The target is a plasmid mobilization protein from Ruminococcus sp., possibly a single domain of it: MGENTRTIQLHFYVTEKENEIIKERMKQTEIINLSHYLRKMAISGEIFHLDMTDIKNVSRLLNSCSNNLNQYVRLAHETGSIYETDIEDLNERLTEVAKQFKVILKGFVKLMSMADDN

The starting design is an 88-residue minibinder: SERKEEAKFFVKVKKVLTKLLNNPVATPAAKEFLYIVLAGIENLEEALEQLKEIKDVLEELAEAGLISPERAEELEENAEEVIEAVSQ

Predicted complex (target, then binder):
């Protein structure tokens, strides 16, 4: 209940041109209160901290894992087992994939949390 | 079967992103970024399917005696953790 009371004031300067742009963009919305508009824009903007590079890295790591595993399967059928060093390498790669997946998932959890606050 | 179980986590995230896209305060730049994030989710869904395929291969190797069941479980642990996380 009291945890949602706004008690913190933010101050910043804008140029006259910046103020005109802000006002014009607000007119394109249903929001007429400037403070409400700025809070929505600032809060929604924080969601953009997700790093899409991490998603590409997960895809590359998994493609590498799949290719290596296919090779290990072929060799294992010829030799009767997989080399321990190949198992260790695969484990390291899967550990890194899970780590990067978790970072990405945490980012989306934060995104969903901020959207629900709306 | 060709059916795929859709990860509940990604379903929830897509719903939130669609809600944000319909938000009247969203600028064109913010909408463009949200579309990029939606495309990234599709890449993650494909990555999840690859992870499940790797898990299936590891199970097959253990059944064939080509790796020990204990080693297969070790390798699968990280994959299972991710799969479980997105099933919530």
């Amino acid at each position: 209940m009291g945890e949602n009371t706004r008690t913190i004031q933010l101050h910043f300067y804008v140029t006259e041109k910046e103020n005109e742009i802000i006002k014009e963009r607000m007119k394109q919305t249903e929001i007429i209160n400037l403070s409400h508009y700025l809070r929505k824009m600032a809060i929604s903007g924080e969601i953009f901290h997700l790093d899409m590079t991490d998603i590409k890295n997960v895809s590359r790591l998994l493609n590498s894992c799949s290719n290596n595993l296919n090779q290990y399967v072929r060799l294992a059928h010829e030799t009767g087992s997989i080399y321990e060093t190949d198992i260790e390498d695969l484990n390291e790669r899967l550990t890194e994939v899970a780590k990067q997946f978790k970072v990405i998932l945490k980012g989306f959890v934060k995104l969903m949390s901020m959207a629900d606050d709306n | 079967s060709e059916r795929k179980e859709e990860a509940k986590f990604f379903v929830k995230v897509k719903k939130v992103l669609t809600k944000l896209l319909n938000n009247p305060v969203a600028t064109p730049a913010a909408k463009e970024f949200l579309y990029i994030v939606l495309a990234g989710i599709e890449n993650l869904e494909e990555a999840l399917e690859q992870l499940k395929e790797i898990k299936d291969v590891l199970e097959e190797l253990a059944e064939a005696g080509l790796i020990s069941p204990e080693r297969a479980e070790e390798l699968e642990e990280n994959a299972e953790e991710v799969i479980e996380a997105v099933s919530q």

The site is an extended, mostly helical surface. Target L105, F108 and M112 form one hydrophobic patch, and L69, I87 and L94 another, with the binder's three helices spanning them. All effects on binding described here come from computed structures, not laboratory measurements. Each candidate is compared with its parent, the best design so far.

What does K12R/L20K/F33K/I36Q do? Binder K12 grazes target M112, while L20, F33 and I36 rest against target A115, F48 and M52, respectively.

This candidate is predicted to bind more tightly and becomes the parent. R12, K20 and Q36 keep the same neighbors, while K33 only brushes target L50. Polar side chains may suit these rim positions, but no single mutation can be credited.

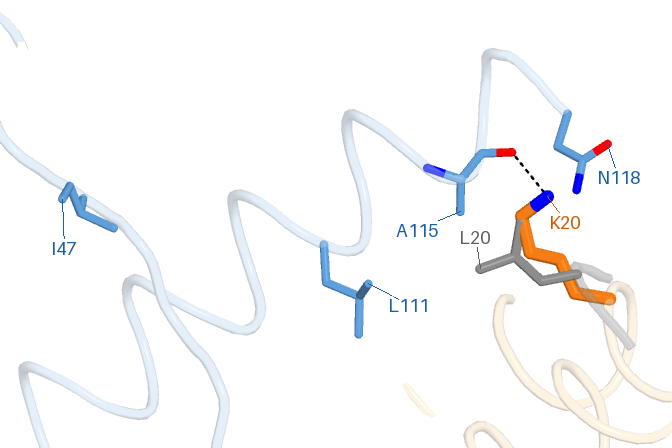
L20K near target I47, L111 and A115, with the old side chain gray, the new one orange and target residues blue. Throughout, dashed lines are the polar contacts of just the one model drawn; the text goes by what most predictions agree on, which may be fewer bonds.

How does N43I fare, replacing a second-helix asparagine that just reaches target I55 and S59?

The modelled interaction gets stronger, and the mutation is kept. I43 settles against target I55, probably a better partner for a hydrocarbon than for an amide. Elsewhere, binder V25 gains contact with target K40 and M41, and binder L66 with target H77.

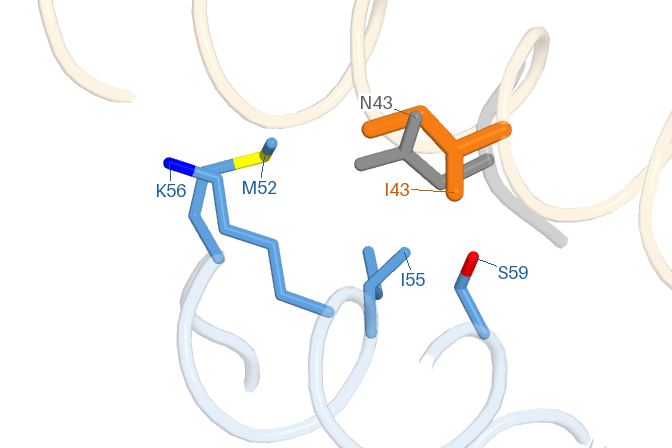
N43I near target I55 and S59, with the old binder overlaid on the new pose.

What about I54D, where the second-helix isoleucine lies against target L69 and L94?

The prediction is about level, so the parent stays. D54 still touches target L69, loses L94 and hydrogen-bonds to target S66, which may offset the lost hydrophobic contact.

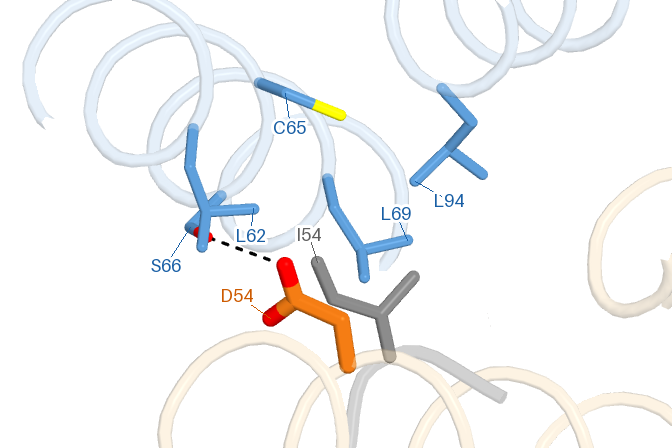
I54D beside target S66, L69 and L94.

How does V25I/A29Q compare? Binder loop residue V25 meets target K40 and M41, while A29 in the second helix has no steady partner.

Predicted binding hardly changes, and neither mutation is kept. I25 retains only target K40, and Q29 skims target R25, apparently adding little.

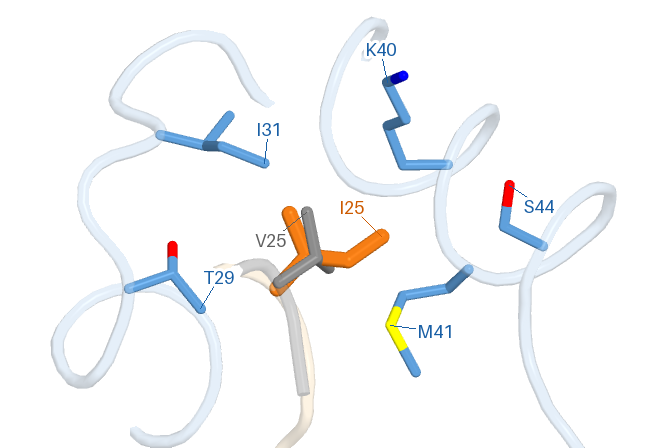
V25I near target K40 and M41.

What follows from V57W/L66N? In the binder's second helix, V57 touches target L69. Binder loop residue L66 contacts target A76, H77 and G80 and shares a backbone hydrogen bond with target I82.

The candidate comes out behind in the prediction and is dropped. W57 reaches target S66, L69 and N70, while N66 touches target A76 and I82 without the backbone bond. A loosened loop could be responsible, though so could the bulky tryptophan.

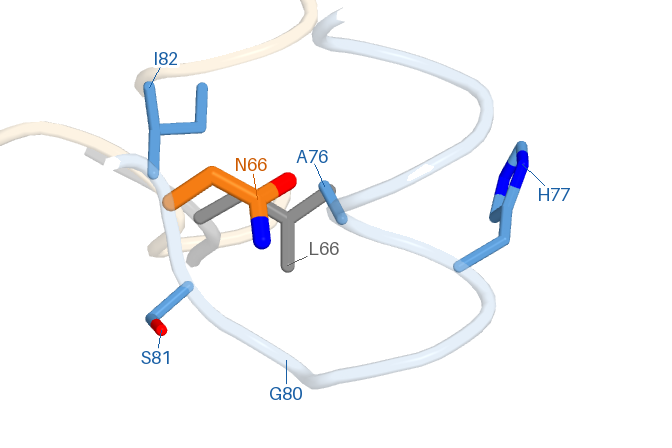
L66N near target A76, H77, G80 and I82.

Does I43L alter things where binder I43 meets target I55?

The modelled interaction is essentially unchanged, and I43 stays. Leucine also contacts I55, suggesting that hydrophobic character counts for more than branching here.

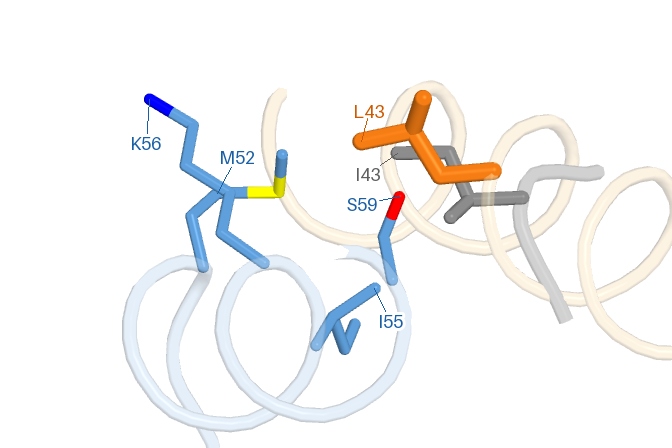
I43L beside target I55.

What comes of R12N/V25M/Q36R/L44E? Binder R12 grazes target M112, V25 meets target K40 and M41, and Q36 touches target M52. Binder L44, in the second helix, nestles among target I55, F101, I104 and F108.

It is expected to be a far weaker binder and is discarded. The prediction cannot place it reliably, so new contacts are unknown. Burying a charge in L44's hydrophobic pocket is a likely cause, although that mutation is not isolated.

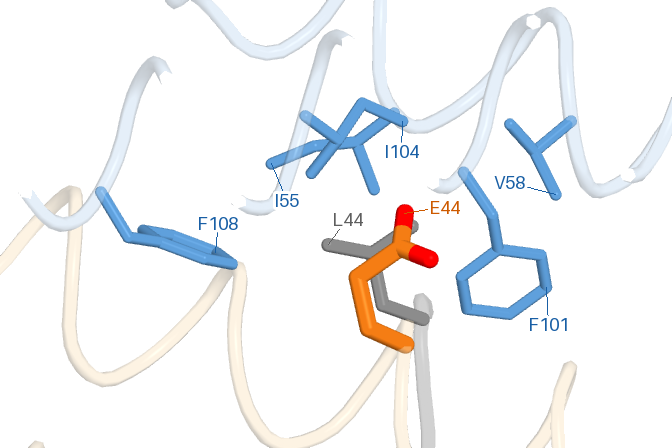
L44E with target I55, F101, I104 and F108.

Where does K19N/N23Q/V25Q/R71L land? Binder K19 has no steady partner, loop residue N23 skims target S44, and V25 meets target K40 and M41. Third-helix R71 forms a salt bridge with target E84.

It falls far behind in the prediction, leaving the parent in place. N19, Q23 and Q25 make no lasting contact, and L71 trades the salt bridge for contact with target I87. The parent's bridge from binder K20 to target E46 also disappears. Lost charge pairs and loop contacts may both contribute.

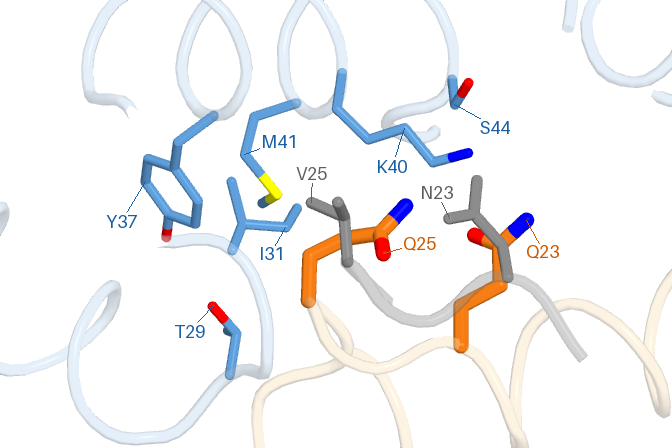
V25Q and N23Q near target K40, M41 and S44.

What is the effect of K20N/Q50Y? First-helix K20 lies against target F48 and pairs with target E46, while second-helix Q50 hydrogen-bonds to target N63.

This candidate is predicted to bind much more weakly and is set aside. N20 only brushes target S44, and Y50 leans on target L62 and N63 without the hydrogen bond. The short, neutral asparagine cannot replace lysine's salt bridge, which may explain part of the drop.

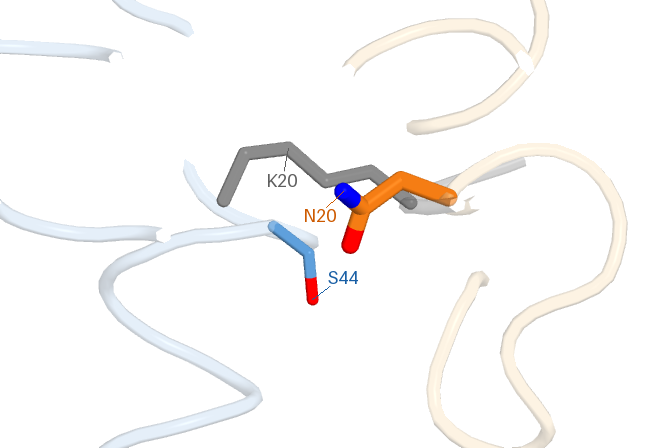
K20N near target S44, with the old binder overlaid on the new pose.

What happens with L17P/V25G/Q50E/L75R? Binder L17 touches target L111, V25 meets target K40 and M41, and Q50 bonds to target N63. Third-helix L75 sits among target I87, L90 and N91.

The modelled interaction gets far weaker, with no trustworthy arrangement of the complex, and the parent stays. Proline may disrupt the first helix, and arginine brings charge to a largely hydrophobic patch, but the effects cannot be separated.

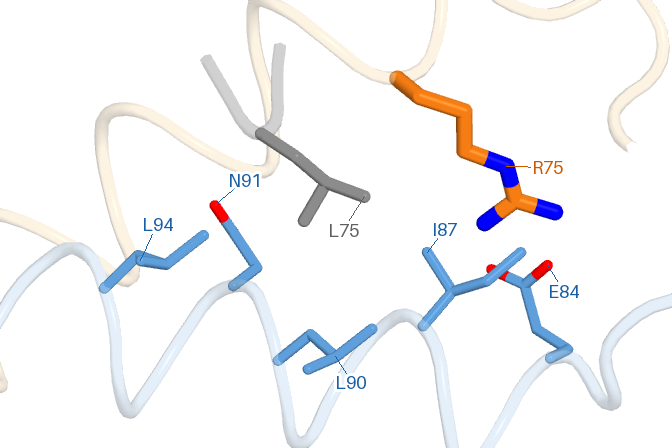
L75R overlaid on the earlier design's pose, near target I87, L90 and N91.

And I54L/L66E? Binder I54 contacts target L69 and L94, while binder L66 lies by target A76, H77 and G80, its backbone bonded to target I82.

Predicted binding is far weaker, so neither mutation is kept. L54 retains its partners and adds target C65, whereas E66 keeps only target A76 and loses the backbone bond. Binder K20's salt bridge also goes. As with L66N, a polar residue in this loop is a plausible but unproven cause.

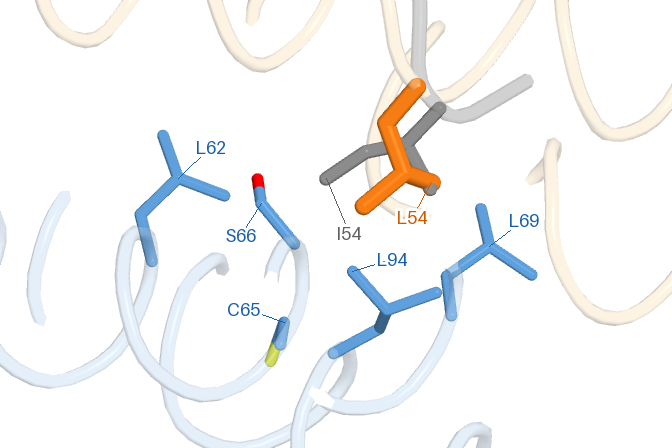
I54L among target C65, L69 and L94.

How does V37L/L58I turn out? In the binder's second helix, V37 touches target F108, and L58 just reaches target L69 and L94.

It comes out ahead in the prediction and becomes the parent. L37 spans target F48, L50 and F108, while I58 meets target L90. Fuller hydrophobic packing at either position may outweigh losses elsewhere, such as binder I54's contact with target L94.

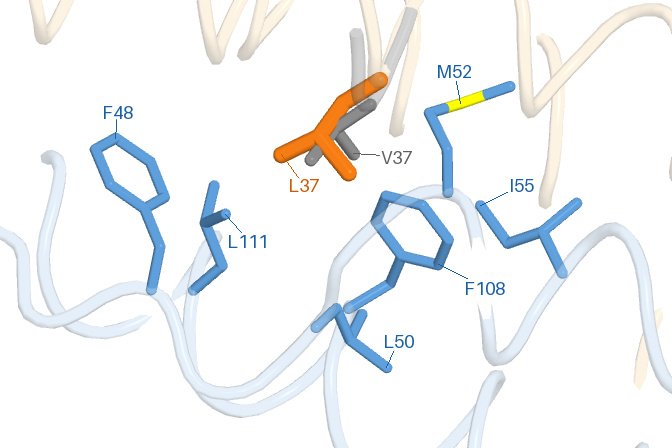
V37L among target F48, L50 and F108.

What does L17Y/L37I bring, given that binder L17 touches target L111 and L37 spans target F48, L50 and F108?

The candidate is expected to be a weaker binder and is dropped. Y17 adds target F48 and F108, but I37 loses target L50, and binder Q36 parts from target M52. The ring may crowd this patch, or isoleucine may fit it less well.

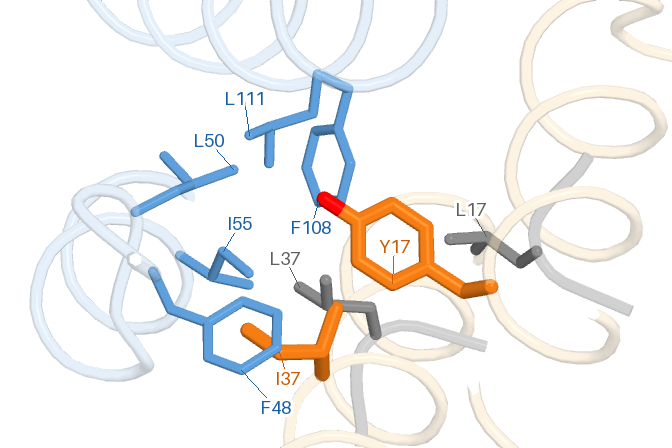
L37I and L17Y near target F48, L50, F108 and L111.

How about K33E/L37H/L66I/L75D? Binder K33 now contacts target F48 and D51, L37 spans target F48, L50 and F108, and L66 touches target G80. Binder L75 sits among target I87, L90, N91 and L94.

The modelled interaction weakens sharply, and the parent stands. E33 loses steady contact, H37 shifts to target L50 and L111, I66 meets target A76 and I82, and D75 keeps only target N91. Lost hydrophobic packing and repulsion from target D51 are both plausible contributors.

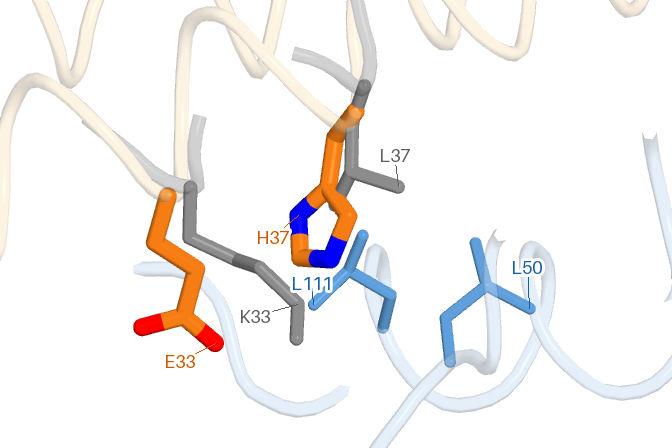
L37H and K33E with target L50 and L111, the old binder overlaid on the new pose.

What does V13A do to the first helix's contact with target F108 and M112?

The candidate roughly ties in the prediction, and V13 stays. Alanine only grazes both residues, so this contact seems dispensable, perhaps because binder F9 covers the same pair.

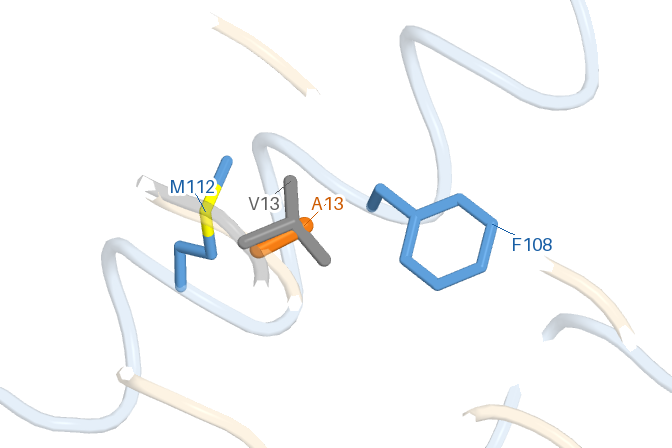
V13A beside target F108 and M112.

What results from I41V, where the second-helix isoleucine rests against target F108?

Binding is predicted to be much the same, and I41 is retained. Valine still reaches F108, so the extra carbon appears unnecessary.

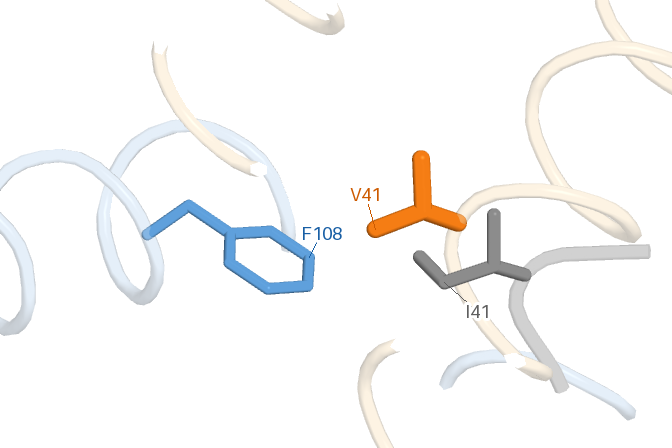
I41V beside target F108.

Which design is best overall? It carries K12R/L20K/F33K/I36Q/V37L/N43I/L58I, has a confidently modelled interface, and is predicted to bind far more tightly than the start: SERKEEAKFFVRVKKVLTKKLNNPVATPAAKEKLYQLLAGIEILEEALEQLKEIKDVIEELAEAGLISPERAEELEENAEEVIEAVSQ

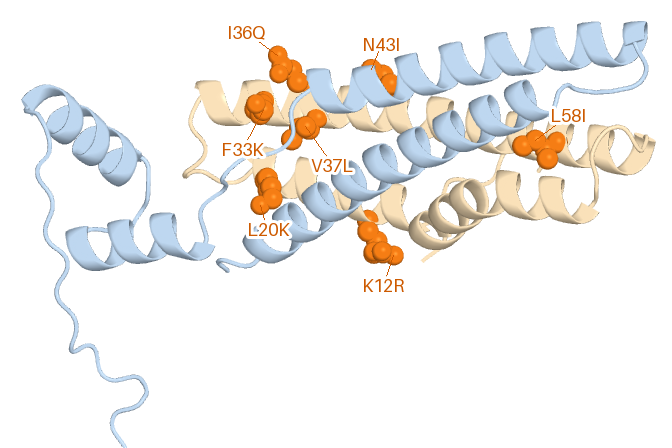
The final complex, with the target pale blue, the binder pale orange and side chains that differ from the start as orange spheres.

What does this target want from a binder? The predictions favor a long hydrophobic face: binder L37 against target F48, L50 and F108, isoleucine or leucine at binder position 43 against target I55, L44 beside target F101 and I104, and I58 and L75 near target L90. Around it, they favor binder K20 and R71 paired with target E46 and E84, Q50 bonded to target N63, and leucine at binder loop position 66. Smaller side chains are tolerated at binder positions 13 and 41, as is aspartate at 54.

They disfavor candidates with charge at binder positions 44 or 75, polar residues at 66, proline or tyrosine at 17, or broken salt bridges, although each of these warnings rests on mutations made in combination.